User: The target is a TetR family transcriptional regulator from Paenibacillaceae, possibly one domain of it, and the binder is a nanobody. Numbering runs straight along each chain.

Target sequence: MDGFQRRKEKKKQAILSGALALCMRSGFQNTTVAEVAAEAGVSKVTIFNYFGSKEELIREVVVYWLTEMYERSRAIVESDRDFETKMQQLMFMKSHEMNEYSRAFIDEIMEEFSRSDSRIQELYMKQGVALYEKLFAQGKEEGVIAPNISLAAMMVYLNVFSEGMRHKSVYDSVIPFTQEIMDMFLYGLAGRGNAGRERTTQEFDEKE

Starting binder: EVQLVESGGGLVQAGGSLRLSCVASGIVLGLNWLAWYRQPPGNERDWVATIRYSTTRYADSVKGRFTVSRDNAKNTLYLQMNSLEPEDTATYYCWDMLFSIWGQGTLVTVSS

Folding the sequences together gives this model.
Amino acid sequence: MDGFQRRKEKKKQAILSGALALCMRSGFQNTTVAEVAAEAGVSKVTIFNYFGSKEELIREVVVYWLTEMYERSRAIVESDRDFETKMQQLMFMKSHEMNEYSRAFIDEIMEEFSRSDSRIQELYMKQGVALYEKLFAQGKEEGVIAPNISLAAMMVYLNVFSEGMRHKSVYDSVIPFTQEIMDMFLYGLAGRGNAGRERTTQEFDEKE
Amino acid sequence: EVQLVESGGGLVQAGGSLRLSCVASGIVLGLNWLAWYRQPPGNERDWVATIRYSTTRYADSVKGRFTVSRDNAKNTLYLQMNSLEPEDTATYYCWDMLFSIWGQGTLVTVSS
């Protein structure tokens, strides 16, 4: 990618970041191209040159947001940290500054997944599952994940937790209990699983 | 471990009805984005319907004729297809967003 194309892509991303913030506050129907242009410090003509229409801008905003969420998860999974640290970072990371999903935002996500050429479908099919597989393999290699625990179970758990944490009121309520929740995730409410995990859990916390 | 298995396809005359089933194992349906797609002979896969919790969406070509639903007790996703047309002839697949998996498909043939 040459310098001109890199600069154009960087400007496009800045426009999308500003548009996302407006759409989250005002909803897609109430956000105008003029407002996006003002937020991004560009002209309306520039917006139309990059995106073609308001409809395409909104679609690109949804794709942008979903992609950013995956990149944040990728950065954690690919970091040089142990499994427990990665799990805590994934479970308790502050999501984008969204207080709660709007109905209109959910509708746009569903519309994007309905497209035969959806970039988000492609991303999930090739990159998203691979991140979970990499994290799961690390957890097994480190001996934290018991042999009978499936990748599917871990993915469901993380998905449920992450959906809740996207809401600010939920996030604010959960954060004071971060360590207790991590303990429940790793050791369960009863504390002891099967014999193969006792060494590590006994060294850290034995409130059970 | 996670599997989606479609069934209920077959040959039906135009104007008829079929109900497709997608049985999930290894996941809980109430937590996922689920969809039906179809692939007409010699064509690309087209979106048909999506469900998440109680929210549903439909392709314009099937709106009013098809209904997506699920039964959490049976861990099963359904597609009720009414007023079938020859253009609905396709292999129908269910799809799960979280695990990025497809079922094997079930063939629906609508004769005129």
């Amino acid at each position: 990618m040459d310098g001109f194309q890199r600069r154009k892509e960087k400007k496009k991303q800045a426009i999308l970041s500003g548009a996302l913030a407006l759409c989250m506050r005002s909803g897609f129907q109430n956000t105008t191209v003029a407002e996006v242009a003002a937020e991004a410090g560009v002209s309306k003509v520039t917006i139309f040159n990059y995106f073609g229409s308001k409809e395409e801008l909104i679609r690109e905003v949804v794709v942008y947001w979903l992609t950013e969420m995956y990149e944040r998860s990728r950065a954690i999974v690919e970091s040089d940290r142990d499994f427990e640290t990665k799990m805590q970072q994934l479970m308790f990371m502050k999501s984008h500054e969204m207080n709660e999903y709007s109905r209109a935002f959910i509708d746009e996500i569903m519309e994007e997944f309905s497209r035969s050429d959806s970039r988000i479908q492609e991303l999930y099919m090739k990159q998203g599952v691979a991140l979970y597989e990499k994290l799961f393999a690390q957890g097994k290699e480190e001996g934290v994940i018991a042999p009978n625990i499936s990748l599917a179970a871990m993915m469901v758990y993380l998905n449920v937790f992450s959906e809740g944490m996207r809401h600010k009121s939920v996030y604010d309520s959960v954060i004071p209990f971060t360590q207790e929740i991590m303990d429940m995730f790793l050791y369960g409410l009863a504390g002891r699983g099967n014999a193969g995990r006792e060494r590590t859990t006994q060294e850290f916390d034995e409130k059970e | 471990e996670v599997q989606l298995v479609e069934s209920g396809g077959g040959l039906v005359q135009a104007g008829g009805s079929l109900r497709l089933s997608c049985v999930a194992s290894g996941i809980v349906l109430g937590l996922n984005w689920l969809a039906w797609y179809r692939q007409p002979p010699g064509n690309e896969r087209d979106w048909v319907a999506t469900i998440r919790y109680s929210t549903t969406r439909y392709a314009d070509s099937v709106k009013g004729r098809f209904t997506v639903s699920r039964d959490n007790a049976k861990n099963t996703l359904y597609l009720q297809m009414n007023s079938l047309e020859p253009e609905d002839t396709a292999t129908y697949y269910c799809w799960d967003m979280l695990f990025s998996i497809w079922g094997q498909g079930t063939l629906v043939t609508v004769s005129s």

The structures and the effects on binding are all reasonable guesses from a prediction model, not measurements. What happens with Y53G plus S100F?

Reply: In the starting design, Y53 in CDR2 has no steady contact. S100 in CDR3 hydrogen-bonds to the backbone of the target's Y124 and rests against its M125. This design ranks lower than the start. The model offers no placement it trusts, so there are no new contacts to read. A likely factor is that phenylalanine's side chain cannot make serine's hydrogen bond.

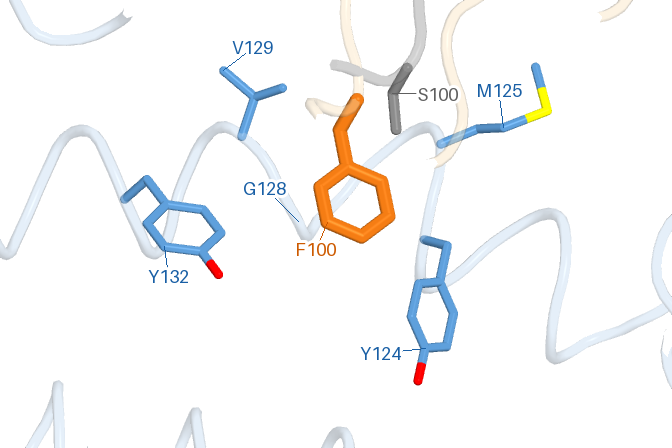
Close-up of S100F, old side chain gray, new one orange, with the target's Y124, M125, G128, V129 and Y132 in blue. These views use one predicted model apiece and draw its polar contacts as dashes; the discussion ignores those that don't recur across predictions.

User: And T56N with S100Y, which puts a hydroxyl on the ring?

Reply: T56, in CDR2, has no steady partner, while S100 has the Y124 and M125 contacts just described. The pair scores below the incumbent, which is still the start. Again the pose is too uncertain to interpret. Tyrosine can hydrogen-bond, so the lost serine bond is not an obvious explanation, and the contacts leave the result open.

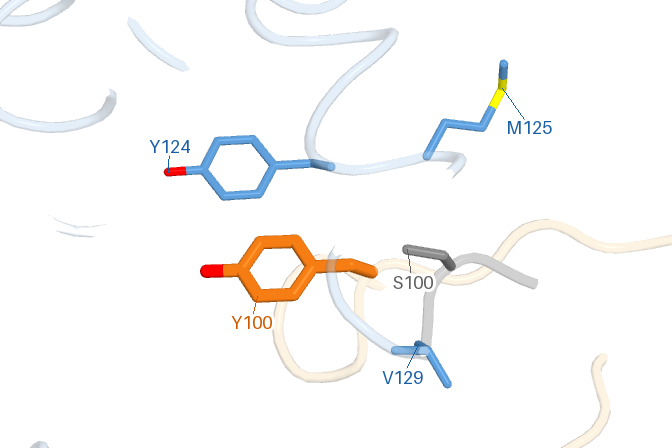
Close-up of S100Y with the target's Y124, M125 and V129.

User: What about R57E together with S100F?

Reply: R57 in CDR2 lies against the target's M110 and forms a salt bridge with its E111; S100 is as before. The predicted effect is a loss, and the start remains the incumbent. No reliable contacts come with it. Glutamate would probably be repelled by E111, where arginine was attracted, though S100F may contribute too.

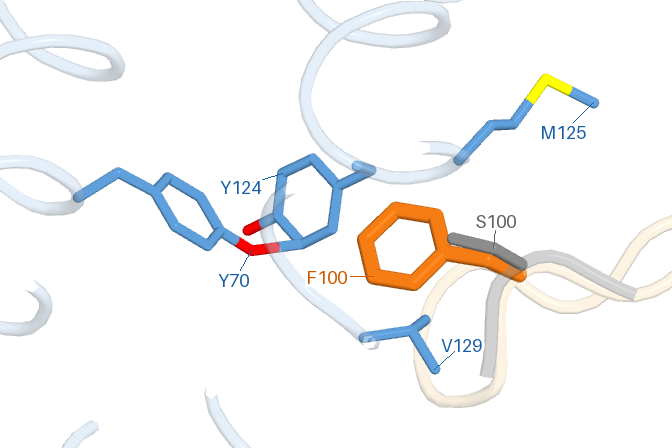
Close-up of S100F, the variant laid onto the earlier design's pose, with the target's Y70, Y124, M125 and V129.

User: Next, L31G and I51L.

Reply: L31 in CDR1 lightly touches the target's V156 and V160. I51 in CDR2 has no steady contact. Together the substitutions are predicted to destabilize the complex, so neither is kept. The new interface can't be read with confidence, but glycine has no side chain to offer those two valines, which may be part of the cost.

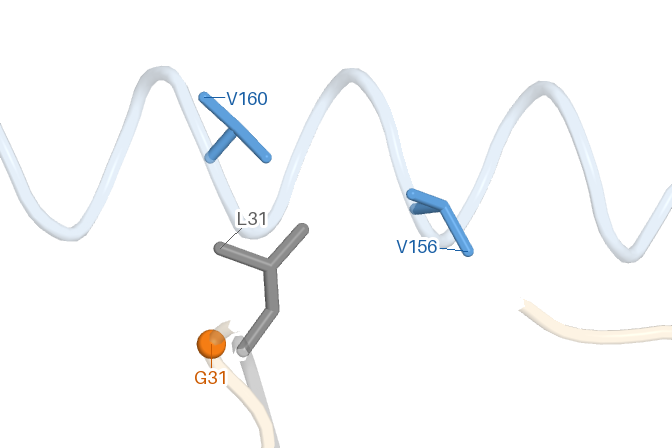
Close-up of L31G with the target's V156 and V160.

User: Now R52Y and S100I?

Reply: R52 in CDR2 makes a salt bridge with the target's E163, and S100 holds its CDR3 contacts with Y124 and M125. This design ranks worse than the start. Its pose is unresolved. Tyrosine is neutral and isoleucine's side chain cannot hydrogen-bond, so both polar links are probably weakened; which matters more can't be told.

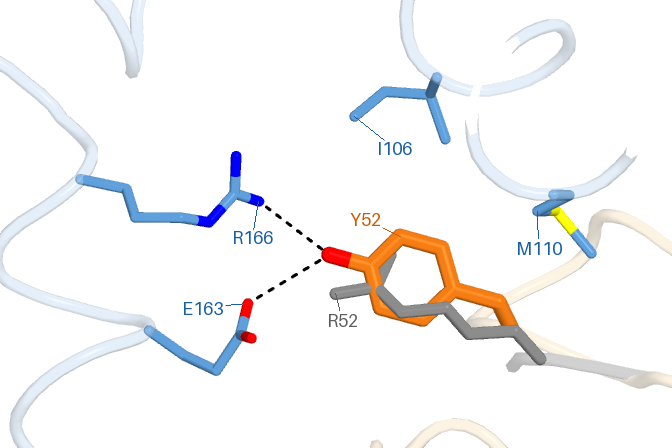
Close-up of R52Y with the target's I106, M110, E163 and R166.

User: I51V with L98N?

Reply: I51 touches nothing steadily. L98, in CDR3, nestles among the target's M155, V156 and N159. The outcome is a predicted loss against the start, with no dependable view of the new contacts. Asparagine is polar, and presumably a poorer match than leucine for M155 and V156.

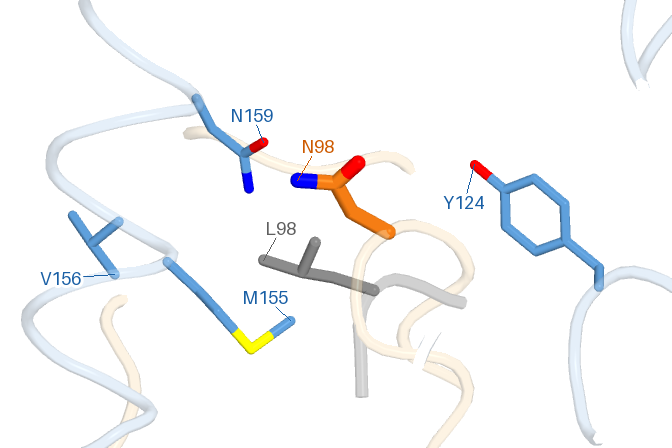
Close-up of L98N with the target's Y124, M155, V156 and N159.

User: Then L34N and R57Y?

Reply: L34 in CDR1 has no steady contact; R57 has M110 and the salt bridge with E111. The design ranks higher than the start, and both substitutions carry forward. N34 still touches nothing, while Y57 now sits against the target's I106. The pose shifts: L31's backbone hydrogen-bonds to N159, W33 reaches Y101, and Y37's hydrogen bond moves from the backbone of F113 to that of M110. W47 loses S114. An aromatic ring against I106 may repay the lost salt bridge, but the two changes were not separated.

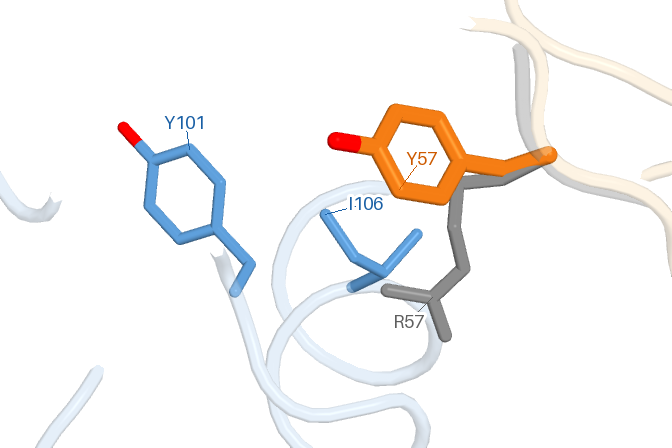
Close-up of R57Y, the old binder laid onto the new pose, with the target's Y101 and I106.

User: On that new incumbent, N32V and R52T?

Reply: N32 in CDR1 hydrogen-bonds to the target's N159. R52 now bridges both E97 and E163, with the like-charged R166 close by. The variant scores below the incumbent. V32 keeps only a light touch on N159, T52 has no steady contact, and F99 loses A152. Removing a positive charge that faces two acids is a plausible cause, alongside the lost N32 hydrogen bond.

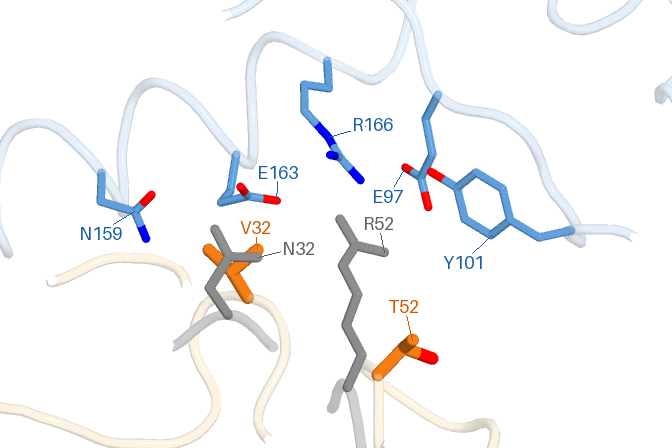
Close-up of R52T and N32V with the target's E97, Y101, N159, E163 and R166.

User: M97F with S100Y?

Reply: Both are in CDR3. M97 leans on the target's F113, and S100 has its hydrogen bond to the Y124 backbone plus contact with M125. Here the model predicts a gain, and F97 and Y100 join the incumbent. F97 meets F113 and Y124; Y100 meets Y124, G128 and Y132. Y37 also gains F113, while N32 loses its bond to N159. The added aromatic contact probably helps. S100Y ranked worse earlier, but beside T56N and before the pose shifted, so the setting may matter.

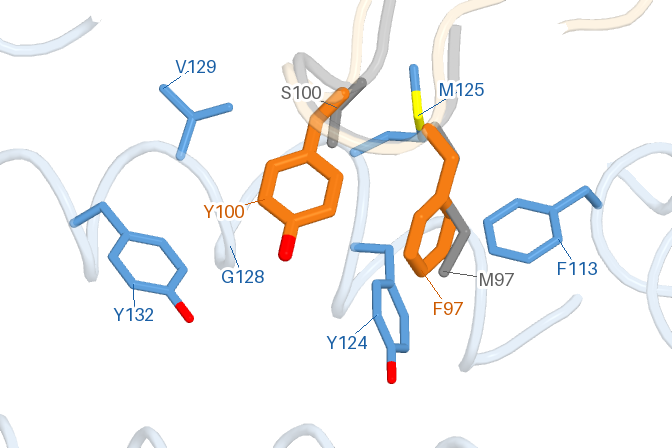
Close-up of S100Y and M97F with the target's F113, Y124, M125, G128, V129 and Y132.

User: L31F and Y53F?

Reply: L31 touches the target's V156 and N159, and its backbone hydrogen-bonds to N159. Y53 now contacts E163 and hydrogen-bonds to it. The pair ranks far worse than the incumbent. F31 keeps only V156; F53 stays beside E163 without the hydrogen bond, as expected once the hydroxyl is gone. R45's backbone bond to S114 disappears as well, although Y100 gains M125.

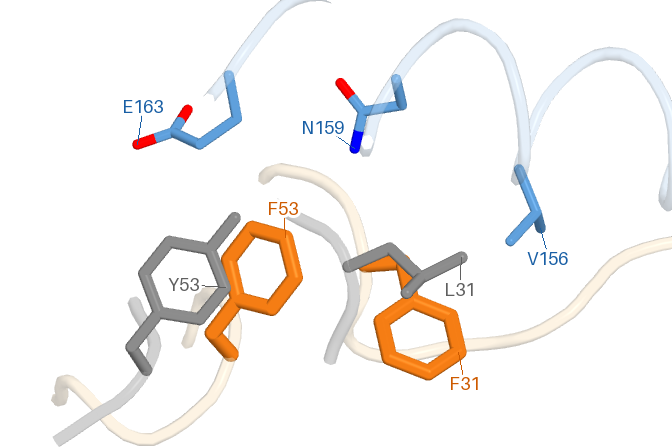
Close-up of L31F and Y53F with the target's V156, N159 and E163.

User: R52K and Y100F?

Reply: R52 bridges E97 and E163, near R166, and Y100 lies against Y124, G128 and Y132. These substitutions are predicted to destabilize the complex, so R52 and Y100 stay. K52 keeps the E163 bridge but not the E97 one, and F100 trades Y132 for V129. R45's backbone bond to S114 is lost too. Keeping the charge while losing one acidic partner may explain part of the drop.

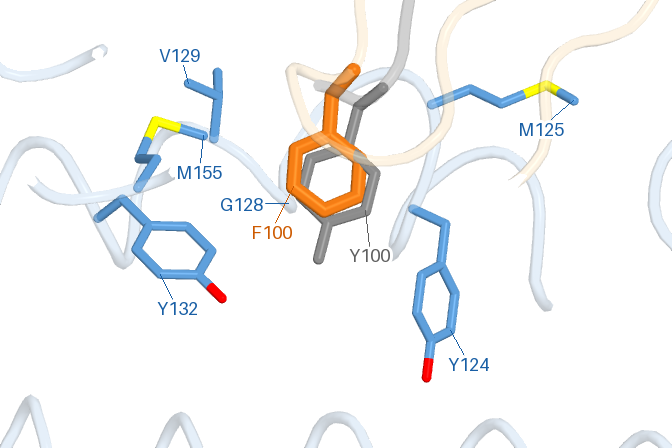
Close-up of Y100F with the target's Y124, M125, G128, V129, Y132 and M155.

User: N32G and R52Y?

Reply: N32 now only grazes the target's E97 and E163, the two acids that R52 bridges. The design ranks below the incumbent. G32 has no steady contact. Y52 touches Y101 and hydrogen-bonds to E163 and R166, yet Y53 loses E163 and R45 loses S114. Neutral tyrosine probably doesn't replace arginine's charge beside two glutamates.

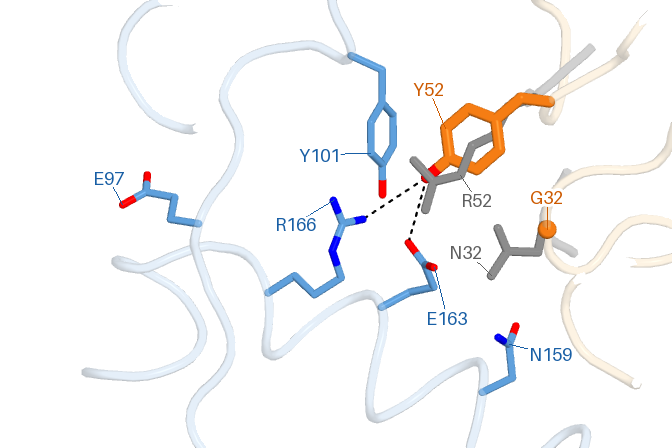
Close-up of R52Y and N32G with the target's E97, Y101, N159, E163 and R166.

User: G30L and L98F?

Reply: G30 in CDR1 has no steady contact, and L98 touches the target's N159. The predicted loss is large. No trustworthy pose emerges, so the contacts explain nothing directly. Both new side chains are bulkier, and one or both may simply fit badly.

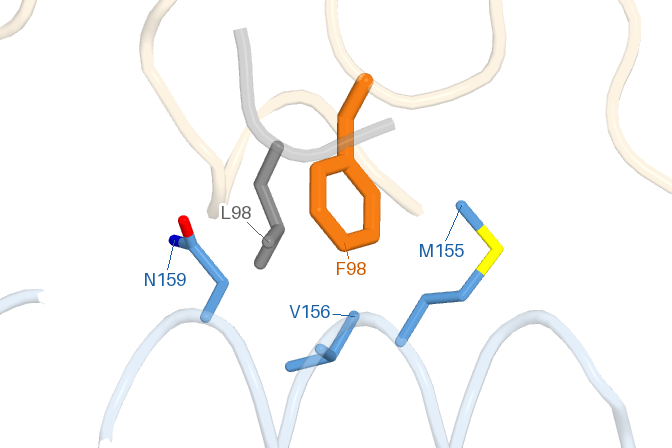
Close-up of L98F with the target's M155, V156 and N159.

User: L31F again, this time with F97H?

Reply: L31 has V156 and N159, including the backbone bond, and F97 has F113 and Y124. This one scores far below the incumbent. F31 ends up against E163 alone, and H97 keeps only F113. Y100 gains F113, Q121 and M125, but Y37 loses F113, W95 loses M110 and R45 loses S114. Histidine is more polar than phenylalanine, which may suit these aromatic neighbours less well.

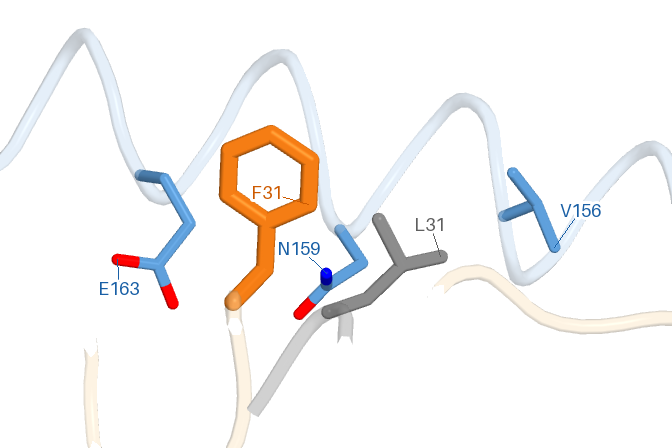
Close-up of L31F with the target's V156, N159 and E163.

User: L31V with Y100M?

Reply: L31 is placed as before, and Y100 still touches Y124, G128 and Y132. The complex is predicted to be strongly destabilized, and the incumbent stands. The model commits to no pose. Valine is smaller than leucine, and methionine has neither ring nor hydroxyl, so contact may be lost at either site.

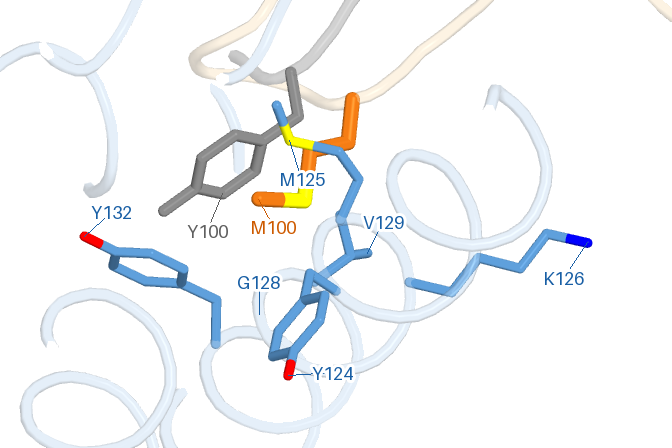
Close-up of Y100M with the target's Y124, M125, K126, G128, V129 and Y132.

User: F97A and I101V?

Reply: F97 contacts F113 and Y124; I101, also in CDR3, has no steady contact. The design ranks better than the incumbent, so A97 and V101 are carried forward. A97 just brushes Y124, and V101 still touches nothing. The pose shifts: L31 gains M155, W33 gains F113 and W47 gains I106, while Y37 loses its F113 contact, R45 its S114 bond and R52 its bridge to E163. Perhaps the smaller side chain at 97 leaves room for its neighbours to settle.

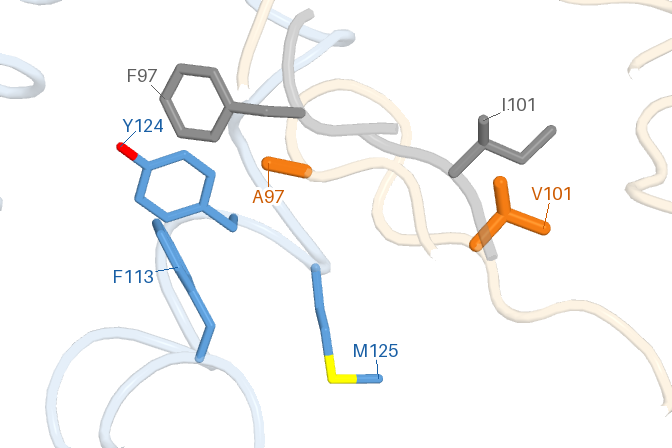
Close-up of F97A and I101V with the target's F113, Y124 and M125.

User: A59N and Y100T?

Reply: A59 in CDR2 lightly touches the target's R103. Y100 now hydrogen-bonds to Q121 and to the backbone of F113, and contacts Q121, Y124 and M125. This pair ranks lower than the incumbent. N59 keeps the same light touch. T100 hydrogen-bonds to the Y124 backbone and meets Y124 and M125, but loses Q121, and W33 loses F113. Threonine's smaller, non-aromatic side chain probably covers less.

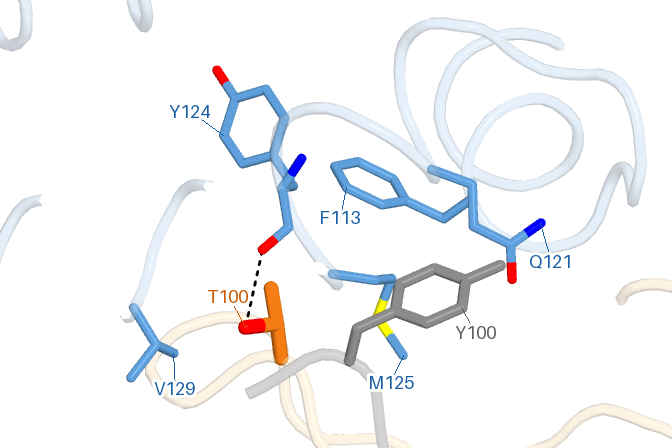
Close-up of Y100T with the target's F113, Q121, Y124, M125 and V129.

User: Which design is best overall, then?

Reply: The one carrying L34N, R57Y, M97A, S100Y and I101V. It ranks far better than the start, with a moderately confident predicted interface.

Best design: EVQLVESGGGLVQAGGSLRLSCVASGIVLGLNWNAWYRQPPGNERDWVATIRYSTTYYADSVKGRFTVSRDNAKNTLYLQMNSLEPEDTATYYCWDALFYVWGQGTLVTVSS

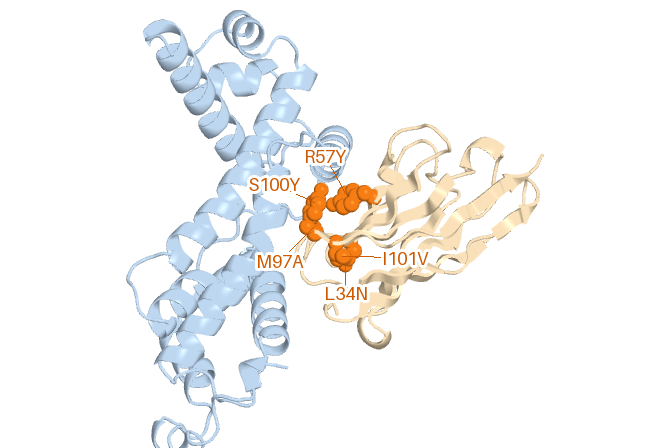
The whole final complex, target pale blue and binder pale orange, with side chains that differ from the start as orange spheres.

User: What does this target want from a binder?

Reply: The predictions favor a greasy, aromatic core with charge at its edge. W33, W47 and Y57 cover the target's I106, with W33 and W47 also on M110; W95 meets F113. L31 and L98 suit the patch around M155, and every replacement tried at either, smaller, larger or polar, ranks worse, though always beside another change.

At 52, keep arginine near E97 and E163: tyrosine, threonine and lysine all rank lower, again in pairs. At 57, tyrosine appears in a gain and glutamate, near E111, in a loss. At 100, tyrosine is favored in the shifted pose, where it can bond to Q121 and the F113 backbone; phenylalanine, methionine and threonine there accompany losses. At 97, a small alanine is enough in the best design. Avoid acids near E111, and avoid giving up the positive charge at 52. Since every design changes two residues at once, these remain leanings, not isolated effects.